Client: The target is DNA distortion polypeptide 3 from Gammaproteobacteria, possibly just one domain of it: MKYLVKEFINEKYSKAVNILKDNLKEHYHVFYGVRLSEILFPTSEYGTDAFFKEFELINSVILPLVIFDFIDRKPIMVIGFEEVPGIDSLIDSGMEVVFLDGLSDLLLVEKLMPLFD

The starting design is a 64-residue minibinder: MSLEEWIERRFALFASFLEQIIKILRDEGYSDEDIRKALKKFFKRFKKYFRKALKEAKREFRRR

Modelled complex:
């Protein structure tokens, strides 16, 4: 046996995914564990030191919950129960970032209500 | 969809979320007092959301 399956997601985040899946409008989808470099790209000139530093930063970050709009095919919001890594990069790009204390807050946050069906 | 139907759907969503919030908190072991506080917070937030969304909905239905 060369590889072992690891526990990818904890109980709290798995419940959060299910709550969001059950309540989001049809064209919104939630993903867990998306690498920041999958949704952001540096604006610095390709091949410069600035470009490589910016890419290395975002490539080192794995996000908690990301809501995607499948009509526009873009991410629209990042949600976490703890400090969201790469928050400065997300805010700079115009991304909505939501920090929650508990599972019930998913249904209480004003920013999320327009996304629910 | 009429404005009245839109309003009815928003209140149906509110009722559904009330039920889900209560179940989530009870499953997590929160007291009745804590649940009451969370519902009070939910009422305030939904009221704010609904007022804003209603203004936007009235504007959309008027354009048509």

Where do they meet?

Consultant: On a largely hydrophobic patch of the target, built from helix residues I19, N23, L103, S104, L107, L108, E110, M113 and P114, plus loop residues F116 and D117. The binder's first helix presents F17, Q20, I21, I24 and L25, and its second presents K41, F42, R45, F46, K48 and Y49. All structures and binding effects here come from assessing computer-modelled interfaces, not from measurement. Each round mutates the best binder so far, which we call the template.

Client: The first round is Q20T/E28Q. Q20 hydrogen-bonds to target N23 and rests on L107, while E28 grazes target L103. Is the pair tolerated without loss of affinity?

Consultant: No, predicted affinity drops, and the model finds no reliable binding arrangement. Threonine may be too short to reach N23 as glutamine does, though E28Q could also contribute.

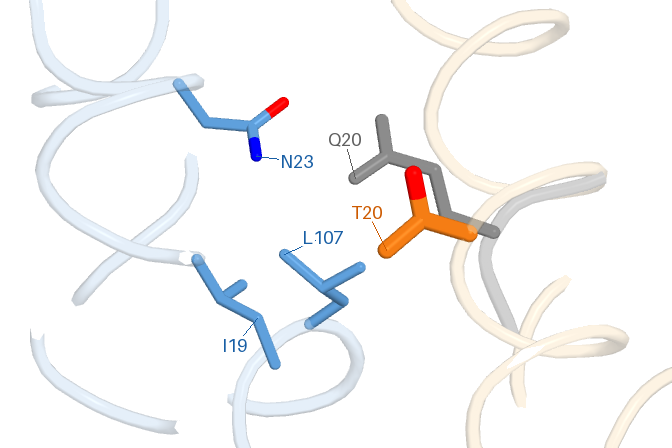
Q20T near target I19, N23 and L107, with the old side chain gray, the new one orange and target residues blue. Here and below, any dashes link polar atoms that lie close in one sampled model; the text counts only contacts that most of the models share.

Client: In L13F/E28W, L13 brushes target F116 and D117, and E28 brushes L103. Does this variant retain less affinity than the template?

Consultant: Yes, it is predicted to retain less, and its placement is uncertain. Two bulky rings may crowd the rim of the site.

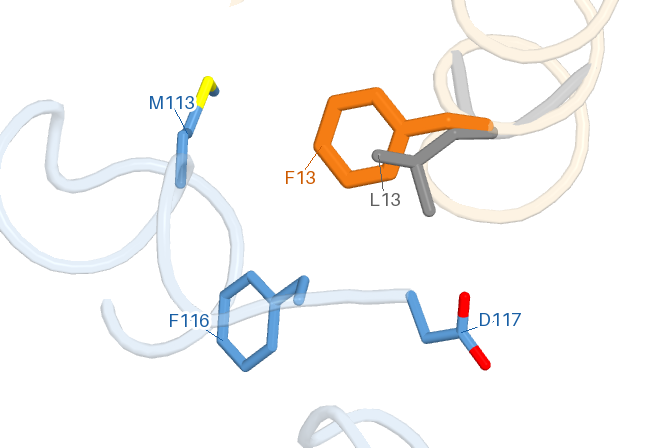
L13F overlaid on the template's pose, with target M113, F116 and D117.

Client: R10 lightly touches target F116 and D117, and R45 hydrogen-bonds to the backbone of target L108. Could R10M/R45A boost binding?

Consultant: No, it is predicted to reduce binding, and no convincing complex emerges. Two positive charges leave the neighborhood of target acidic residues, but this pair cannot show whether either loss matters alone.

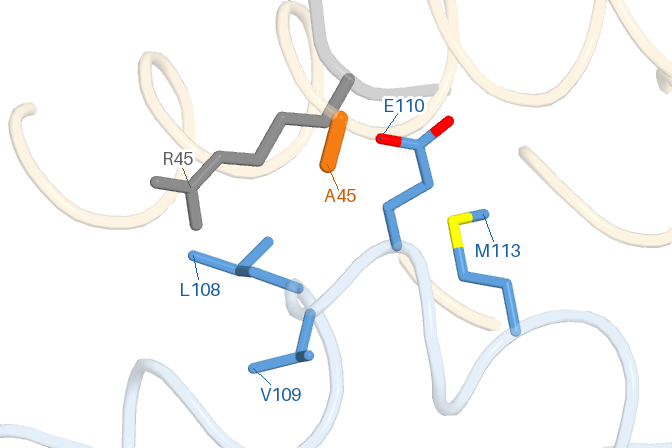
R45A beside target L108, V109, E110 and M113.

Client: F42 lies against target L108 and M113, and Y49 against M113 and P114. How does F42L/Y49E look?

Consultant: Poor; predicted binding deteriorates, with no dependable pose. Both aromatic rings around M113 go, and a small leucine and a charged glutamate probably cover that surface less well.

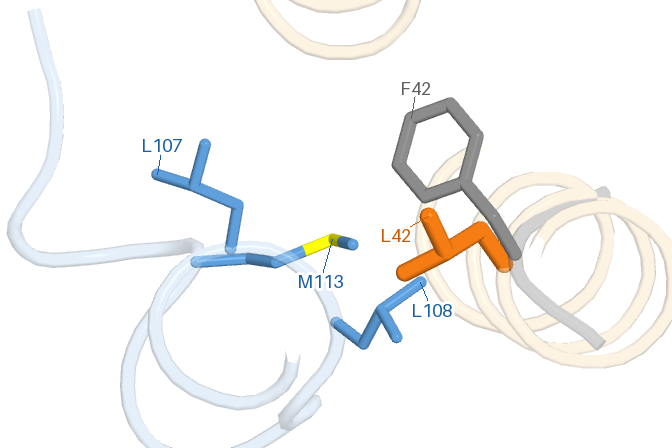
F42L overlaid on the template's pose, with target L107, L108 and M113.

Client: I24 nestles among target I19, L103 and S104, and K41 forms a salt bridge with target D105. What does I24L/K41R do to binding?

Consultant: It weakens predicted binding, and the docking becomes uncertain. Both swaps keep their chemistry, so shape may be the issue: leucine branches farther from the backbone than isoleucine, and arginine has a broader tip than lysine.

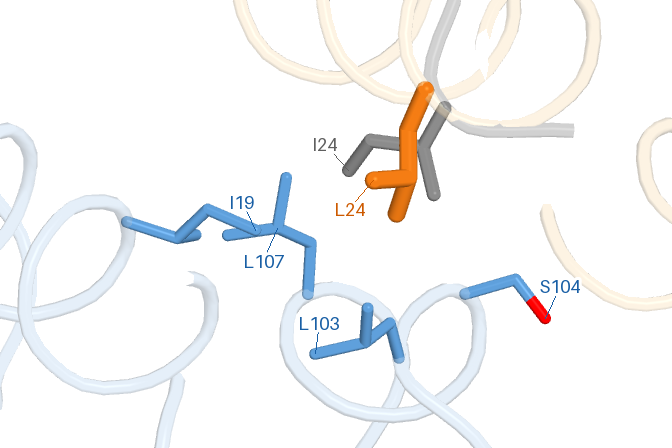
I24L among target I19, L103, S104 and L107.

Client: Take L13V/F42M, with L13 at the fringe of target F116 and D117, and F42 on L108 and M113. Is binding enhanced?

Consultant: No, it is predicted to diminish, without a trustworthy pose. Flexible methionine may be an inadequate substitute for the flat ring at 42, and valine is both shorter than leucine and less suited to a helix.

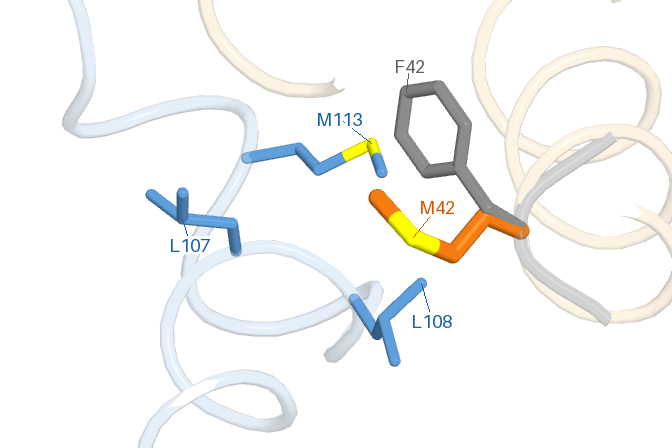
F42M overlaid on the template's pose, with target L107, L108 and M113.

Client: L13M/K58L changes that same lightly touching L13, along with K58, which has no stable contact with the target. Is it tolerated?

Consultant: Yes, and predicted affinity even improves greatly, so this becomes the template. M13 skims target M113 and F116, L58 stays off the interface, and Y49 loses its contact with target P114. These small shifts do not explain so large a gain. Methionine may adapt well to the rim, or L58 may steady the binder's helices.

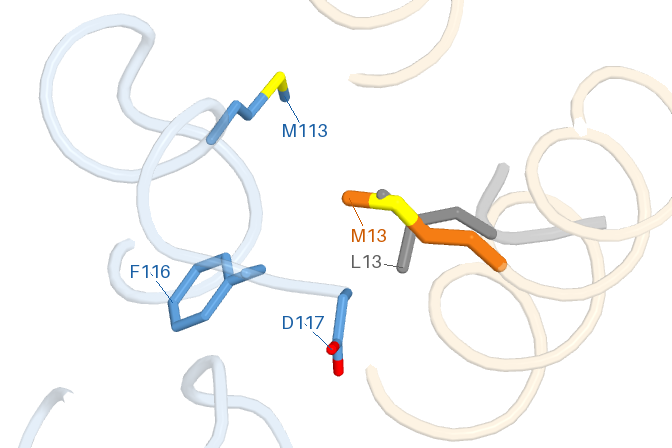
L13M near target M113, F116 and D117.

Client: R10 now just grazes target D117, and Q20 still meets N23 and L107. Does R10N/Q20Y retain less affinity than the new template?

Consultant: Yes, far less by prediction, and the binder has no clear placement. Tyrosine may be too large to reproduce glutamine's hydrogen bond, while asparagine removes a positive charge near D117.

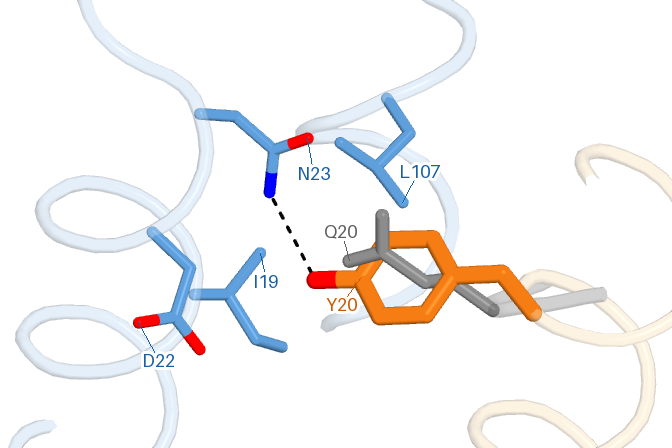
Q20Y with target I19, D22, N23 and L107.

Client: F17 contacts target N23, L107 and F116, and I21 sits on L107 and L108. Could F17Y/I21Q boost binding?

Consultant: No, it is expected to reduce binding sharply, leaving no credible pose. Both mutations bring polar groups to the hydrophobic center, where they would probably shed water without finding hydrogen-bond partners.

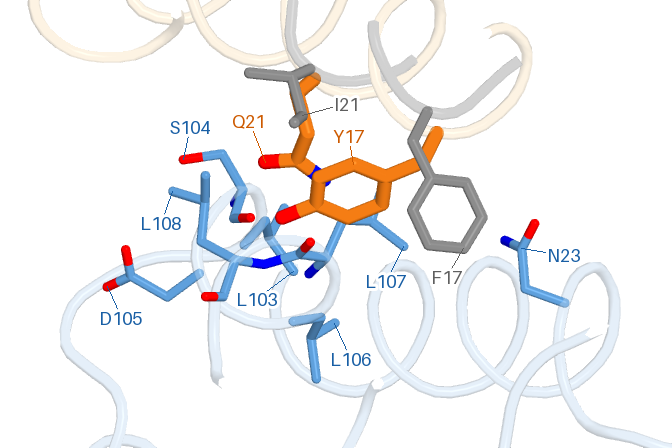
F17Y/I21Q overlaid on the template's pose, with target N23 and L103 through L108.

Client: Neither R26 nor K40 holds a steady contact with the target. How does R26K/K40E look?

Consultant: Unremarkable, with predicted binding about unchanged, so the template stays. The new residues also remain clear of the target, which is presumably why even a charge reversal matters so little.

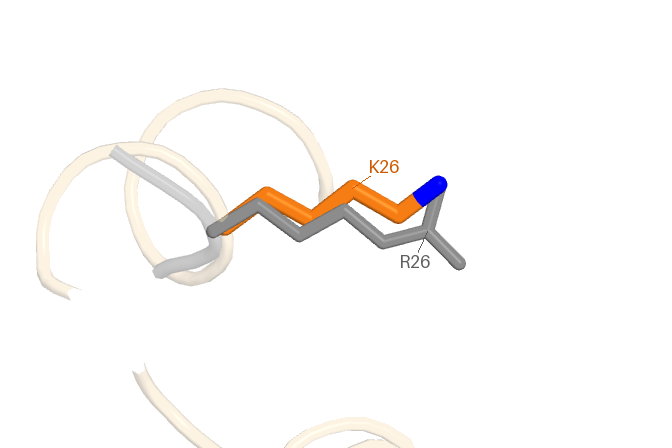
R26K, with no target residue close enough to draw.

Client: Q20 engages target N23 and L107, and Y49 leans on M113. What does Q20W/Y49E do?

Consultant: It greatly weakens predicted binding, and no pose is reliable. Threonine, tyrosine and tryptophan at 20 have all appeared in losing pairs, suggesting that glutamine's reach and amide suit N23. However, Y49E also appeared in an earlier loss and could be responsible here.

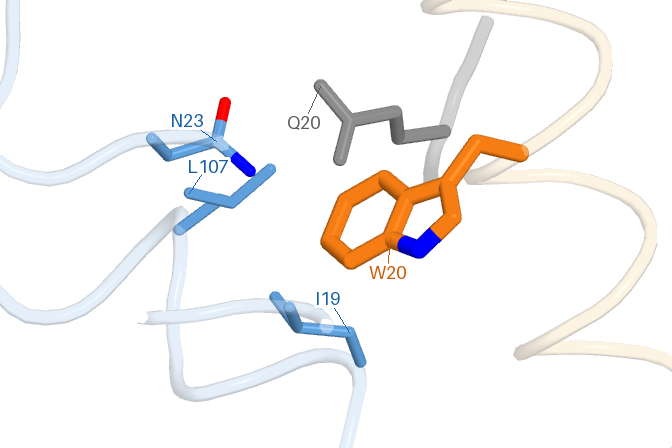
Q20W beside target I19, N23 and L107.

Client: L25 rests on target S104, while R45 bonds to the L108 backbone and lies against E110. Is binding enhanced by L25I/R45Y?

Consultant: No, it is predicted to be much diminished, with the arrangement unresolved. A rigid ring may fit badly beside E110, or isoleucine's branching may disturb the fit at S104.

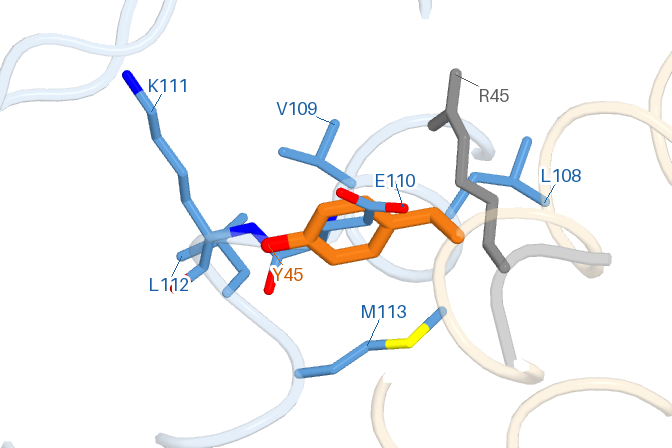
R45Y overlaid on the template's pose, with target L108 through M113.

Client: R10 is at the edge of target D117, and I24 is against I19, L103 and S104. Is R10K/I24N tolerated?

Consultant: No, much of the predicted affinity is lost, along with any dependable pose. Lysine keeps the charge, so I suspect I24N more, since it puts an amide against two hydrophobic side chains. Together with the I24L result, this hints that both shape and hydrophobicity count there.

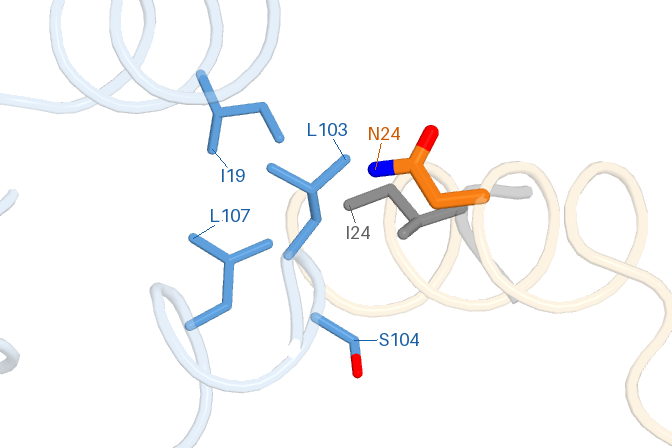
I24N overlaid on the template's pose, with target I19, L103, S104 and L107.

Client: I21 covers target L107 and L108, and E28 only skirts L103. Does I21D/E28D retain less affinity?

Consultant: Yes, it is expected to retain far less, and the model cannot place it with confidence. Burying a charge against two leucines is probably costly, and aspartate is also a weak helix former at either position.

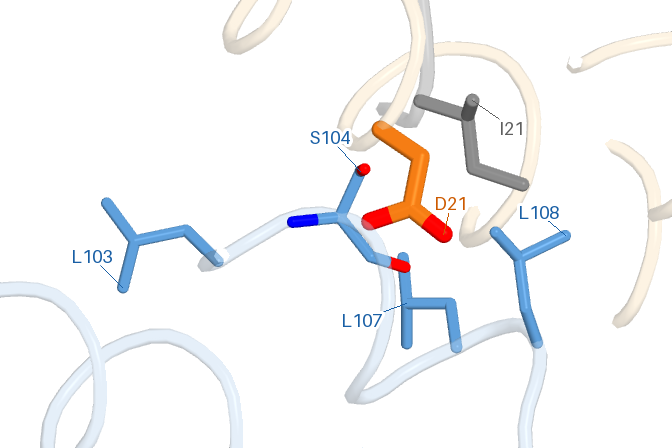
I21D overlaid on the template's pose, with target L103, S104, L107 and L108.

Client: R10M/R45L replaces the arginine near target D117 and the one touching L108 and E110. Could it boost binding?

Consultant: No, it is predicted to cut binding severely, and no firm pose results. This resembles the R10M/R45A loss, but because both pairs change both arginines, the cause remains open.

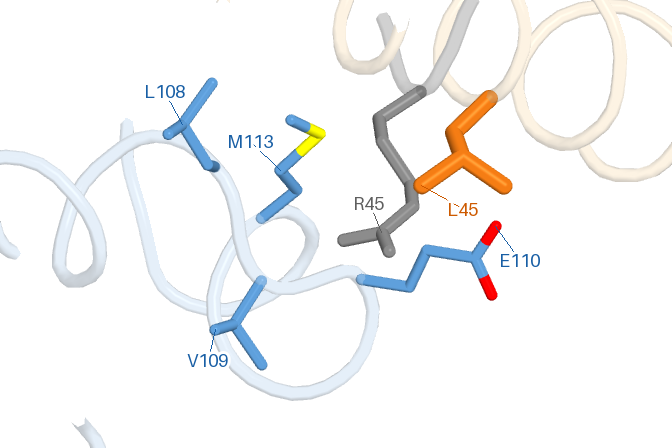
R45L overlaid on the template's pose, with target L108, V109, E110 and M113.

Client: With R10 brushing target D117 and F42 seated on L108 and M113, how does R10N/F42D look?

Consultant: Very poor; predicted binding deteriorates steeply, and the docking is unreliable. Aspartate replaces a hydrophobic ring with a small charged group. Leucine and methionine at 42 also belonged to losing pairs, so this spot may need aromatic bulk.

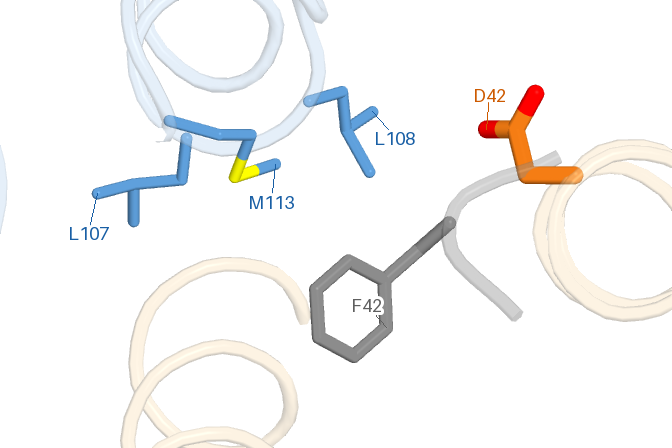
F42D facing target L107, L108 and M113.

Client: F11 and L18 have no lasting contact with the target. What does F11R/L18K do to binding?

Consultant: It strengthens predicted binding and becomes the template. Neither R11 nor K18 makes a steady contact, so the interface offers no direct explanation. Added positive charge might complement the acidic target, or losing two hydrophobic side chains might favor one arrangement of the binder's helices.

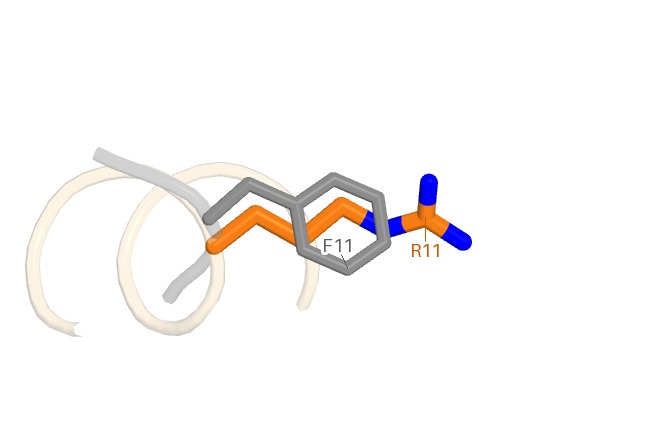
F11R, with no target residue within drawing range.

Client: F17 touches target N23, L107 and F116, and R45 lies against L108 and E110 while bonding to the L108 backbone. Is binding enhanced by F17L/R45A?

Consultant: Yes, it is predicted to be enhanced, and both mutations join the template. L17 keeps target L107 and F116 but lets go of N23, and A45 touches only E110. Meanwhile, the binder's M13 settles onto target M113, and its K52 gains a salt bridge with E110. Smaller side chains may let the helices seat better, though neither mutation can be credited alone.

The backbone hydrogen bond from R45 is evidently dispensable here. The earlier R10M/R45A loss may therefore reflect R10M or the different template.

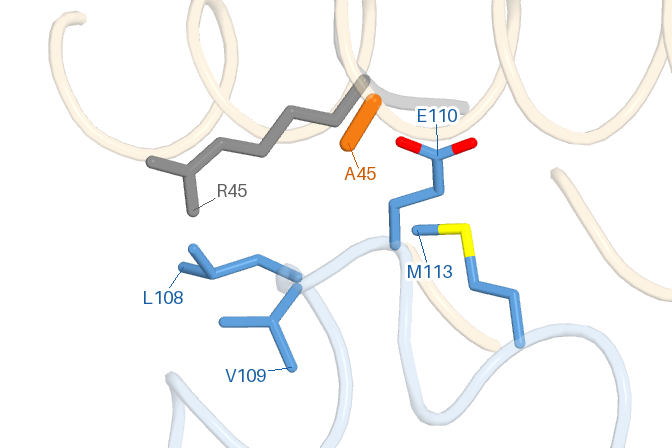
R45A next to target L108, V109, E110 and M113.

Client: S16 makes a glancing contact with target N23, and F46 presses on M113. Is S16A/F46L tolerated?

Consultant: No, predicted affinity falls steeply. The modelled binder moves to a different pose, with A16 against target F55 and L46 against target F52. Losing the ring on M113 may undermine the original seating, although S16A could share the blame.

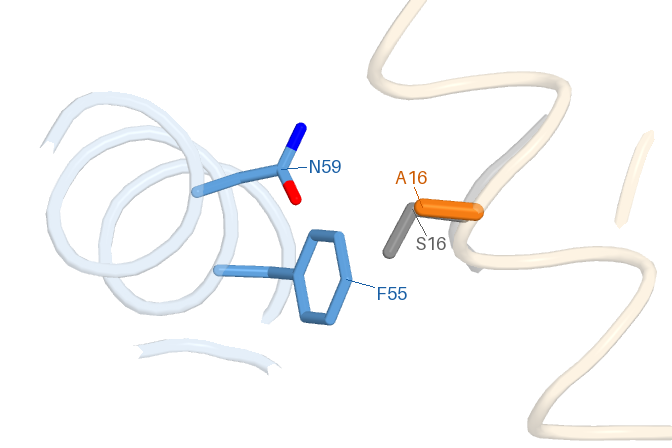
S16A with the two binders superimposed, near target F55 and N59.

Client: Which design is best overall?

Consultant: The one carrying F11R/L13M/F17L/L18K/R45A/K58L, which has a confidently modelled interface and is predicted to bind far better than the start. Its sequence is: MSLEEWIERRRAMFASLKEQIIKILRDEGYSDEDIRKALKKFFKAFKKYFRKALKEALREFRRR

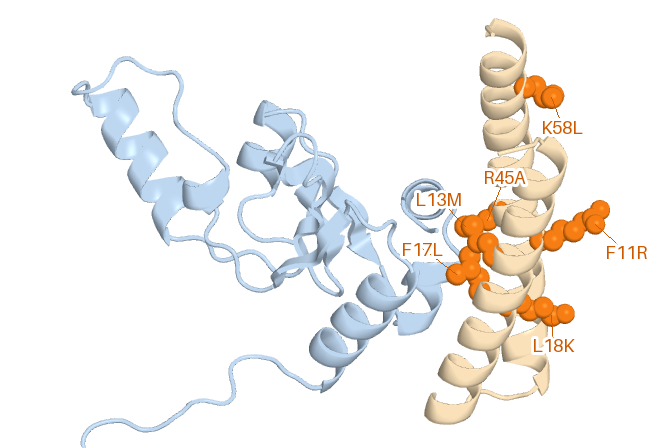
The final complex, with the target pale blue, the binder pale orange and side chains that differ from the start as orange spheres.

Client: So what does this target want from a binder?

Consultant: The predictions favor a closely fitted hydrophobic face spanning two helices. On the binder's first helix, that means flexible M13 against target M113 and F116, L17 against L107 and F116, I21 over L107 and L108, I24 among I19, L103 and S104, and L25 on S104. On the second, they favor aromatic F42, F46 and Y49 around target M113, with F42 also covering L108 and Y49 again reaching P114.

Polar contacts belong at the edges: the binder's Q20 hydrogen-bonds to target N23, and its K48 and K52 form salt bridges with E110, which small A45 also touches. R10 seems worth keeping, since every pair that changed it fared worse. Away from the interface, the predictions favor R11 with K18, and L58 alongside M13.

They argue against polar or charged side chains at binder positions 21, 24, 42 and 49, large rings at 13 and 20, and giving up the rings at 42 and 46. Even conservative swaps at the interface deserve caution. Because the mutations came in pairs, each preference at a single position remains an inference.